Q: What surface does this 64-residue minibinder cover? Its target is a pyridoxamine 5'-phosphate oxidase N-terminal domain-containing protein from Entotheonella.

Target sequence: MAGQTLANDAIQRFLSSKSVAVLATVQPSGAPLATPMWFVHDEQSLIMISEAHLQKVKNFRRDPRACVAVEGEVDGGIAGVIVQGQIRFLNTETERAPYIDALHAKYHGALASRWGGRAMPSDRVMFCLEANRVNAWGLD

Starting binder: MKPVLFKSKMLNAYVVIYLDKNGKAEFSKFKKEGDYYIVKSPKGEKYKVKNFKEAYKKAKELIK

Modelled complex:
Amino acid sequence: MAGQTLANDAIQRFLSSKSVAVLATVQPSGAPLATPMWFVHDEQSLIMISEAHLQKVKNFRRDPRACVAVEGEVDGGIAGVIVQGQIRFLNTETERAPYIDALHAKYHGALASRWGGRAMPSDRVMFCLEANRVNAWGLD
Amino acid sequence: MKPVLFKSKMLNAYVVIYLDKNGKAEFSKFKKEGDYYIVKSPKGEKYKVKNFKEAYKKAKELIK
């Protein structure tokens, strides 16, 4: 049980060095849709931003079940973390602000270039995947 | 408020971000130097700790 929380130090360390998470959402048919996402993480969730009109957003407005997979290498071996949970929107500027700061710090000028500035554009939504179940492999 | 952790390639260091009591973001950092980690507070105070686990723990303490 202890090694299956997002707060686990090895999992936190692994996620800290990764740029891309693959987010899976549930379509109306039940079929999965998986898309690559930039993210930041805290000890309970992964926080992401998307254009509001995209299919992934329509999917998790209807059915908030989602999963993130992050893969990579640890000491030359293949490693990964899977986080299953539910999506929650961050609907206020107060809730979004620290994560906007964190995203700019993590992705440097690339995010500002995409946004045309520091502020999150109005056609974006910020959301988090709140971790219900976490599995990892290949971590030391 | 929950700490956010990421490894900055630009700084060659782990960065811990947290909102302070006034809602302003505070940063602490840590990186491996030889067999130890050096943790740096927002004010620039430095601490030597033995491993990643202790470095991350210390970094969180320094911004709260």
């Amino acid at each position: 049980m202890a090694g299956q929380t997002l707060a686990n130090d090895a999992i936190q360390r692994f996620l800290s060095s990764k740029s891309v998470a693959v987010l899976a959402t549930v379509q109306p048919s039940g079929a999965p849709l998986a898309t690559p996402m930039w993210f930041v993480h805290d000890e309970q969730s992964l926080i992401m931003i998307s254009e509001a009109h995209l299919q992934k957003v329509k999917n998790f407005r209807r059915d908030p079940r989602a999963c993130v997979a992050v893969e990579g290498e640890v000491d030359g071996g293949i490693a990964g973390v899977i986080v299953q949970g539910q999506i929650r929107f961050l609907n206020t500027e107060t809730e979004r602000a620290p994560y906007i700061d964190a995203l700019h710090a993590k992705y440097h000028g690339a995010l500002a270039s995409r946004w045309g500035g520091r502020a999150m554009p109005s056609d974006r939504v910020m959301f988090c995947l709140e971790a219900n179940r976490v599995n990892a492999w290949g971590l030391d | 408020m929950k700490p956010v952790l990421f490894k900055s390639k630009m700084l060659n260091a782990y960065v811990v971000i947290y909102l302070d009591k006034n809602g302003k973001a505070e940063f602490s950092k840590f990186k491996k130097e030889g067999d130890y980690y050096i943790v740096k507070s927002p004010k620039g105070e430095k601490y030597k700790v033995k491993n990643f686990k202790e470095a991350y723990k210390k970094a969180k303490e320094l911004i709260k």

A: It covers a helical stretch of the target around Q12, R13 and S16, a loop from V40 to Q44, and another helical stretch from P98 to K106, with H108 just beyond. All structures and binding changes here are computed, and no measurement has confirmed them. Every mutation is in the binder, and each mutant is compared with the template, the best design so far.

Q: In the binder's helix, F52 rests against target R13. What does F52L do?

A: Predicted binding is much weaker, and no reliable complex emerges. Leucine keeps the hydrophobicity but lacks the flat aromatic face that probably suits the arginine.

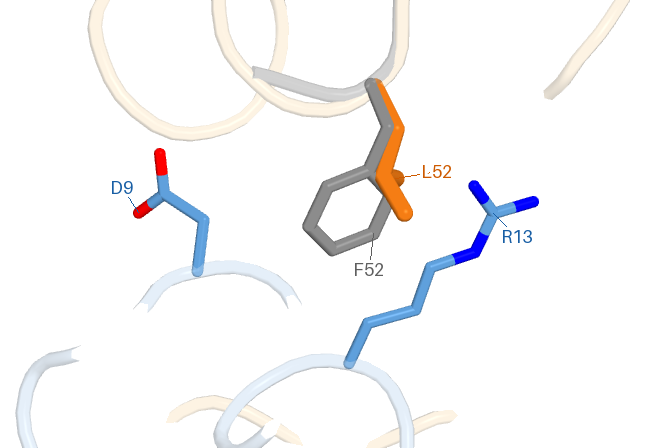
F52L overlaid on the template's pose near target D9 and R13, with the old side chain gray, the new one orange and target residues blue. In every panel, a dashed line is a polar contact in that particular model; the text follows the consensus of the predictions, so the two can differ.

Q: What about L5A/K7F/F52Y/Y56R? On the target, L5 touches Q12, S16 and H41, K7 meets S16 and S17, F52 touches R13, and Y56 hydrogen-bonds to Q12 and E43.

A: This mutant is far inferior by the score, and its placement is uncertain. Shrinking L5 or bringing an arginine near target R13 could hurt, but the mutations cannot be judged separately.

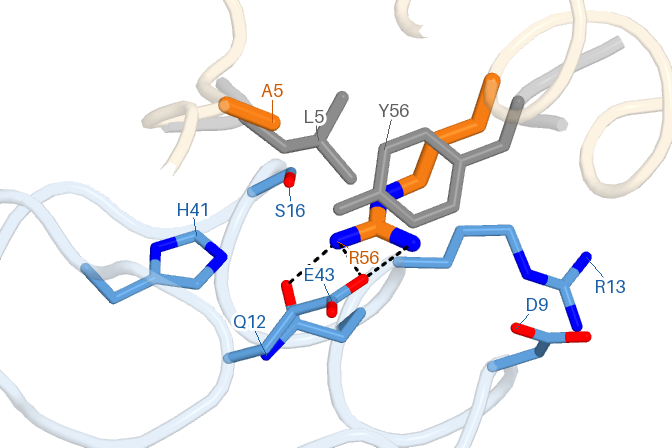
Y56R and L5A with target Q12, R13, S16, H41 and E43.

Q: K2R/L5Y changes the same first-strand leucine, plus a loop lysine that touches target D42 and hydrogen-bonds to Q44. How does it fare?

A: It is predicted to bind much worse, with no dependable pose. Tyrosine may be too bulky for the leucine's place, though this pair alone cannot show that.

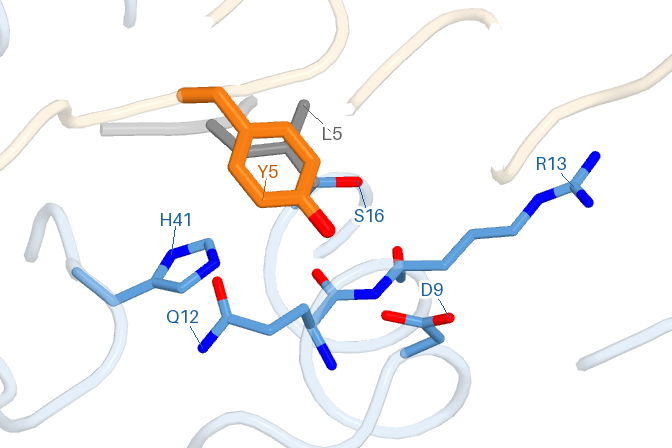
L5Y beside target Q12, S16 and H41.

Q: In the second strand, L19 lies against target P98. What happens with L19F?

A: Predicted binding is about the same, so the template stays. The ring touches target D101 as well as P98, but a nonpolar group probably has little to offer a carboxylate.

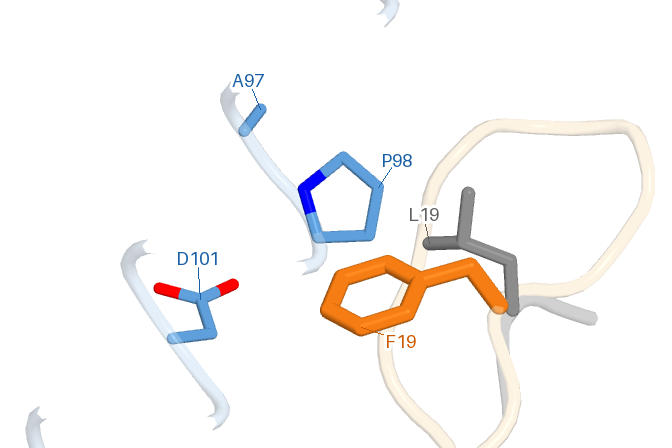
L19F near target A97, P98 and D101.

Q: And F52W, at the phenylalanine on target R13?

A: It is predicted to bind better and becomes the template. Tryptophan keeps R13 and also reaches target D9. Given the leucine result, a broad aromatic surface seems to suit this spot, perhaps through a cation–π interaction with the arginine.

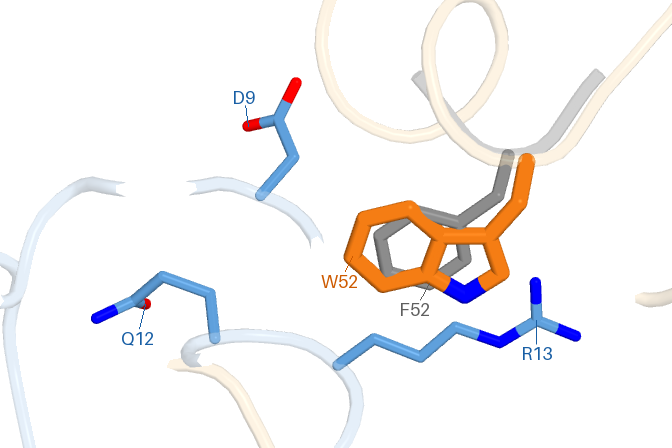
F52W with target D9, Q12 and R13.

Q: Y37, in the fourth strand, hydrogen-bonds to target R13. What does Y37S do?

A: The mutant is far inferior by the score and has no convincing docked position. Serine retains a hydroxyl, but is probably too short to deliver it to the arginine.

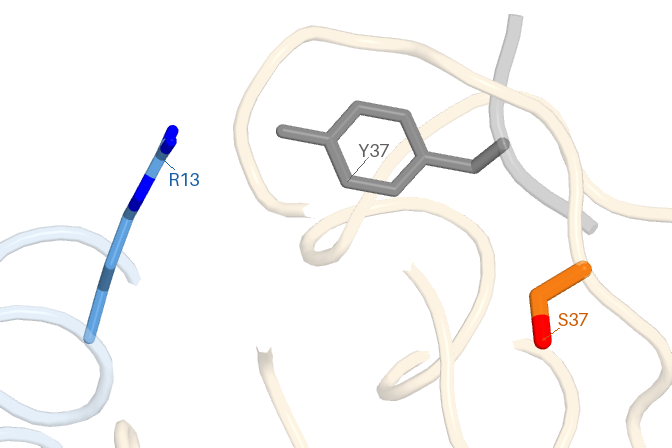
Y37S overlaid on the template's pose, with target R13.

Q: W52K/K60N replaces the tryptophan on target D9 and R13 and the lysine that forms a salt bridge with target E43. What is the result?

A: Predicted binding is far weaker, and the pose is unresolved. The mutant gives up both the ring and the charge pair, and lysine may repel R13. Either mutation could be responsible.

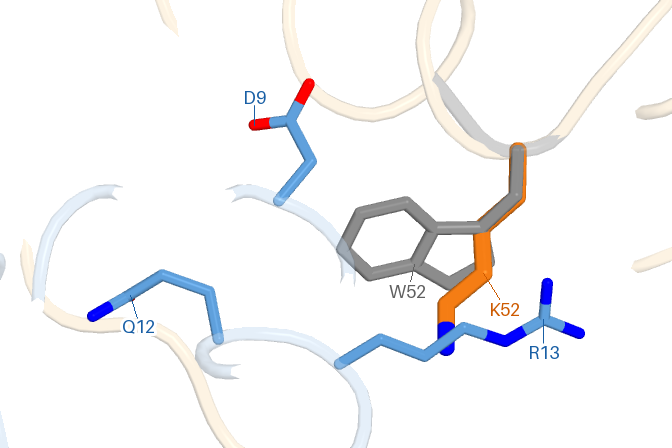
W52K overlaid on the template's pose near target D9, Q12 and R13.

Q: What about K7F/L19H? K7 has a backbone hydrogen bond to target S16 and touches S17, while L19 contacts P98 and D101 in this template.

A: The pair is superior by the score, and both are carried forward. F7 makes the same contacts as the lysine, while H19 adds a hydrogen bond to target D101. That polar partner for the aspartate is a plausible reason, although F7 may contribute too.

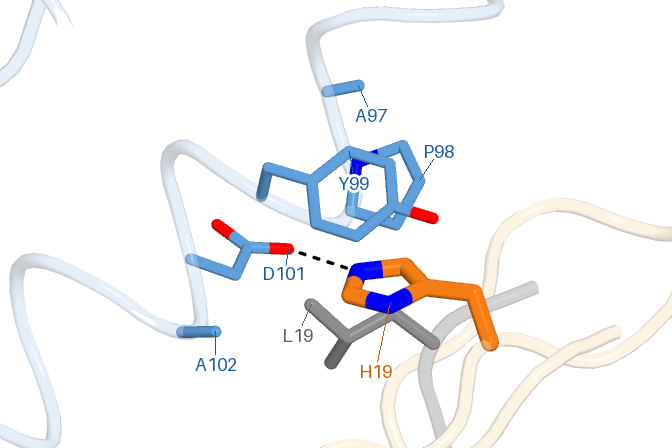
L19H with target P98, D101 and A102.

Q: How does K2R fare alone, at the lysine beside target D42 and Q44?

A: Predicted binding is stronger, and R2 joins the template. It keeps the hydrogen bond to target Q44, adds one to S45 and forms a salt bridge with D42. Arginine's longer reach and broad guanidinium group probably fit this acidic loop. That also casts suspicion on L5Y in the earlier pair, although the template has since changed.

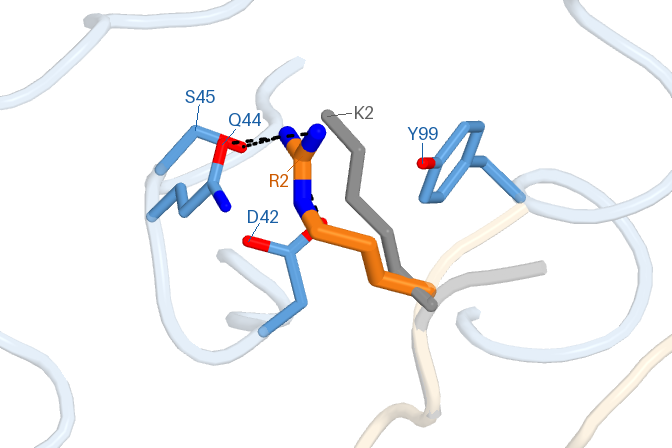
K2R with target D42, Q44 and S45.

Q: Consider F6H/F7S/M10F/Y37R. On the target, F6 sits against A105 and K106, F7 meets S16 and S17, M10 touches H108, and Y37 bonds to R13. What happens?

A: It is predicted to bind far worse, and no trustworthy arrangement appears. Y37R swaps a hydrogen-bond partner of R13 for a like charge, and F6H makes a packing residue more polar, but neither is isolated.

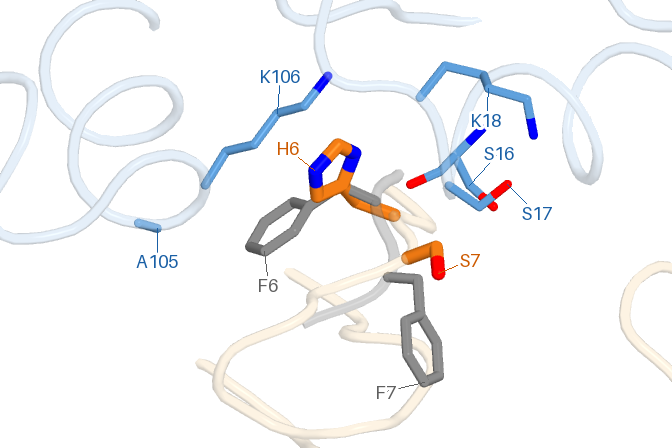
F7S and F6H overlaid on the template's pose near target S16, S17, A105 and K106.

Q: And M1W/M10N/Y37R/K60H? M1 lies on target P98 and Y99, M10 on H108, Y37 bonds to R13, and K60 pairs with E43.

A: This one is also far inferior by the score, with no settled pose. Every mutant so far that replaces Y37 has fared badly, which suggests the tyrosine matters. Losing the lysine's full charge could add to the cost.

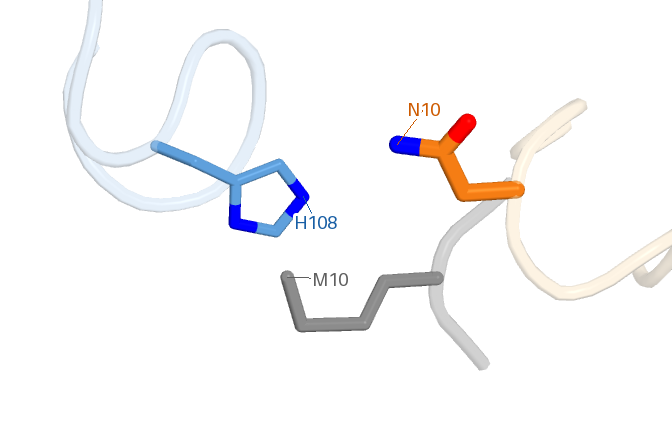
M10N overlaid on the template's pose beside target H108.

Q: M10K/I17L changes the loop methionine on target H108 and a second-strand isoleucine on target A102. What follows?

A: The mutant is predicted to bind better, so the template takes both. K10 still touches H108 and L17 still touches A102, so the contacts do not explain the gain.

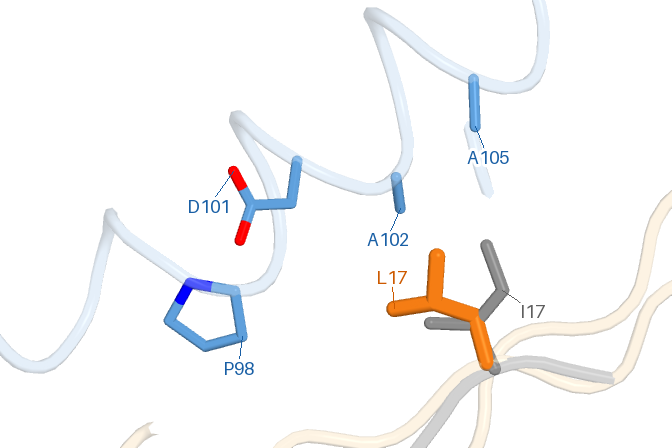
I17L with target P98, D101, A102 and A105.

Q: W52 now lies across target D9, Q12 and R13. What does W52Q do?

A: Predicted binding is much weaker. Glutamine hydrogen-bonds to R13 but leaves D9 and Q12. Binder Y56 also loses its hydrogen bonds to target Q12 and E43, and binder L5 loses a backbone bond to target H41. The large ring apparently helps keep the surrounding interface in position.

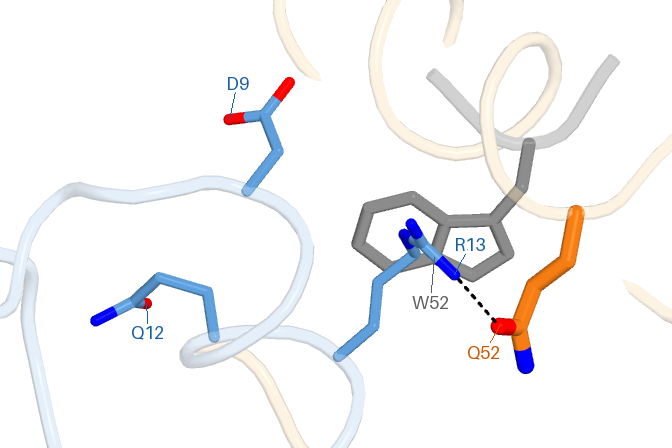
W52Q with target D9, Q12 and R13.

Q: R2K/H19L restores two starting residues. R2 bonds to target D42 and Q44, and H19 touches A97 and P98 and bonds to D101. How does it compare?

A: It is inferior by the score. K2 still touches D42 and Q44 but without the salt bridge or hydrogen bond, and L19 keeps only P98. This supports the value of polar partners for the target's aspartates, without showing how much each contributes.

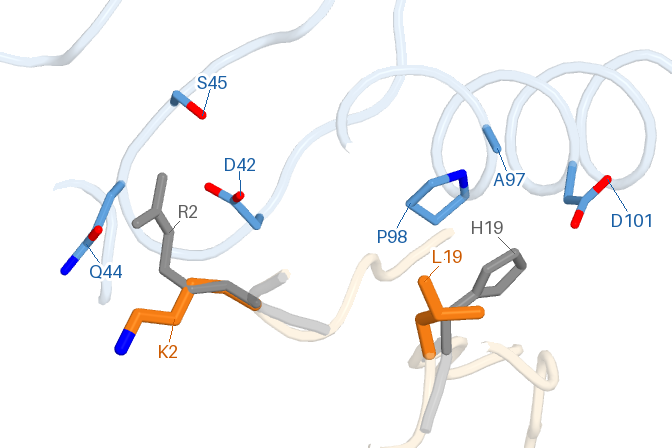
R2K and H19L with target D42, Q44, P98 and D101.

Q: What about L5F/S8E? L5 sits on target Q12 and S16 with backbone bonds to H41, and S8 only grazes target H108.

A: It is predicted to bind worse. F5 keeps those contacts and adds packing against H41, while E8 just brushes target A105 and H108. Binder R2 now sits near the like charge of target R88, so a small shift may offset the extra packing.

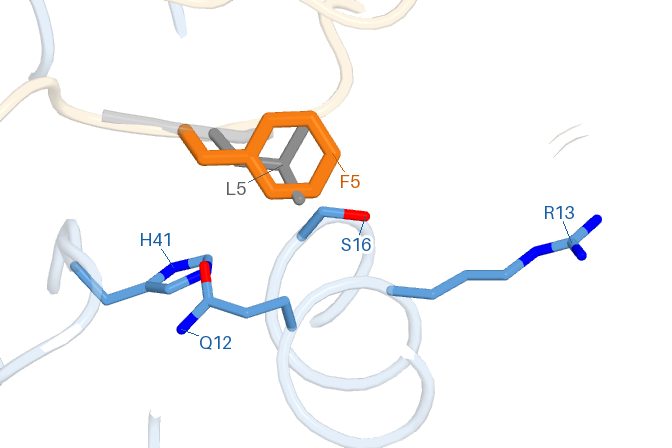
L5F with target Q12, S16 and H41.

Q: In L17M/Y18A/E26Q/Y36H, L17 touches target A102, and the other residues have no lasting target contact. What is the outcome?

A: Predicted binding is stronger, and all four enter the template. M17 reaches target P98 and D101 as well as A102, so its flexible chain may follow the helix surface better. The other positions still make no regular contact, but could act through the binder's fold.

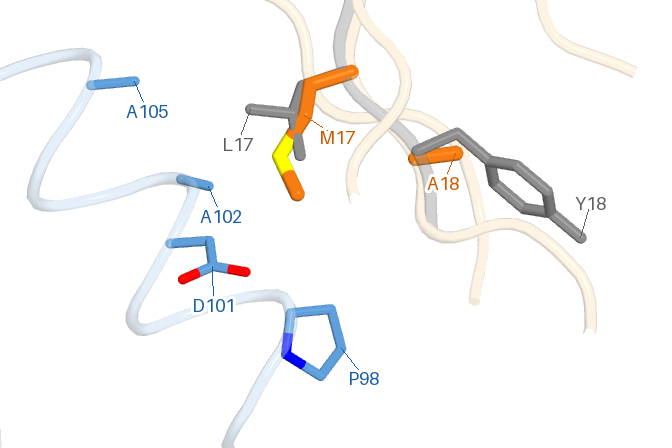
L17M and Y18A with target P98, D101, A102 and A105.

Q: P3N/L5F pairs the leucine at target Q12, S16 and H41 with a proline that skims H41, D42 and E43. How does that go?

A: The mutant is inferior by the score. N3 stays peripheral and F5 again packs against H41. Binder S8 gains a hydrogen bond to target H108, but Y37 loses its bond to target R13, M1 and V4 lose some packing, and R2 again nears target R88. The recurrence suggests that phenylalanine nudges the binder out of place, though it is never tried alone.

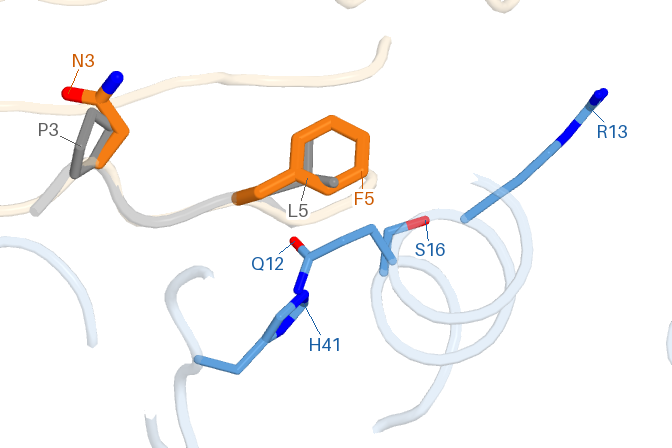
L5F and P3N with target Q12, R13, S16 and H41.

Q: L5W/Y56L alters that leucine and the helix tyrosine that hydrogen-bonds to target Q12 and E43. What happens?

A: It is predicted to bind much worse. W5 hydrogen-bonds to target Q12 and S16 but loses the backbone bonds to H41, and L56 falls out of steady contact. Binder V4 leaves target V40 and A102, and binder K53 pairs with target D9 as W52 loses it. The new bonds apparently cannot make up for a displaced strand and the missing tyrosine.

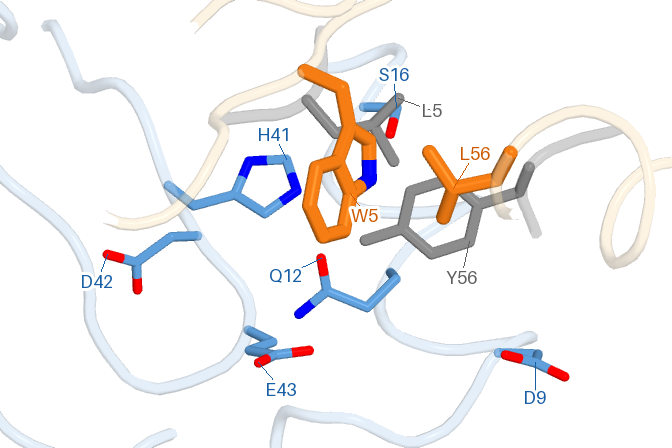
L5W and Y56L with target Q12, S16, H41 and E43.

Q: F27, in the third strand, rests on target A105. What does F27Q do?

A: Predicted binding is essentially unchanged, and the template keeps F27. Glutamine makes only faint contact with A105, and binder M17 slips off target P98, so these contacts seem to contribute little.

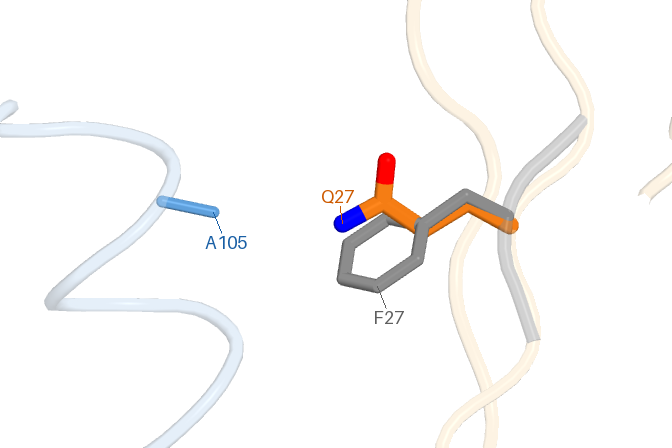
F27Q beside target A105.

Q: Which design is best overall?

A: It is the template carrying K2R/K7F/M10K/I17M/Y18A/L19H/E26Q/Y36H/F52W. It is predicted to bind far better than the starting binder, and its modelled interface is confident.

Final binder: MRPVLFFSKKLNAYVVMAHDKNGKAQFSKFKKEGDHYIVKSPKGEKYKVKNWKEAYKKAKELIK

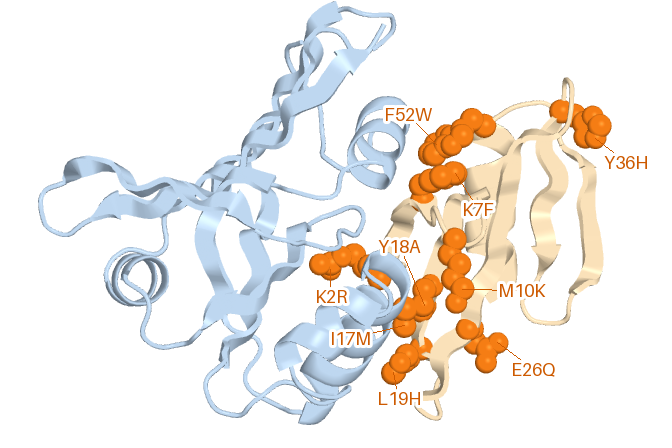
The whole final complex, with the target pale blue, the binder pale orange and side chains that differ from the start as orange spheres.

Q: What does this target want from a binder?

A: Around target R13, the predictions favor a large aromatic residue at binder position 52, with tryptophan the best of those tried, and a tyrosine at 37 to hydrogen-bond to the arginine. Along the acidic loop they favor arginine at 2 for target D42 and Q44. They also support keeping Y56 and K60 opposite target E43, though those are only changed alongside other residues.

The binder's first strand anchors through backbone bonds from L5 to target H41 and from F7 to target S16, while V4 and F6 supply hydrophobic packing. Along target P98 to A102, the best design uses a flexible methionine at 17 and a hydrogen-bonding histidine at 19, both introduced in combinations. Position 27 appears more tolerant.

The predictions argue against nonaromatic residues at 52, against replacing Y37, and against alanine or aromatic residues at 5, where every mutant, always with other mutations, is inferior by the score. They favor added contacts that leave the backbone bonds and the network around target Q12, R13 and E43 intact.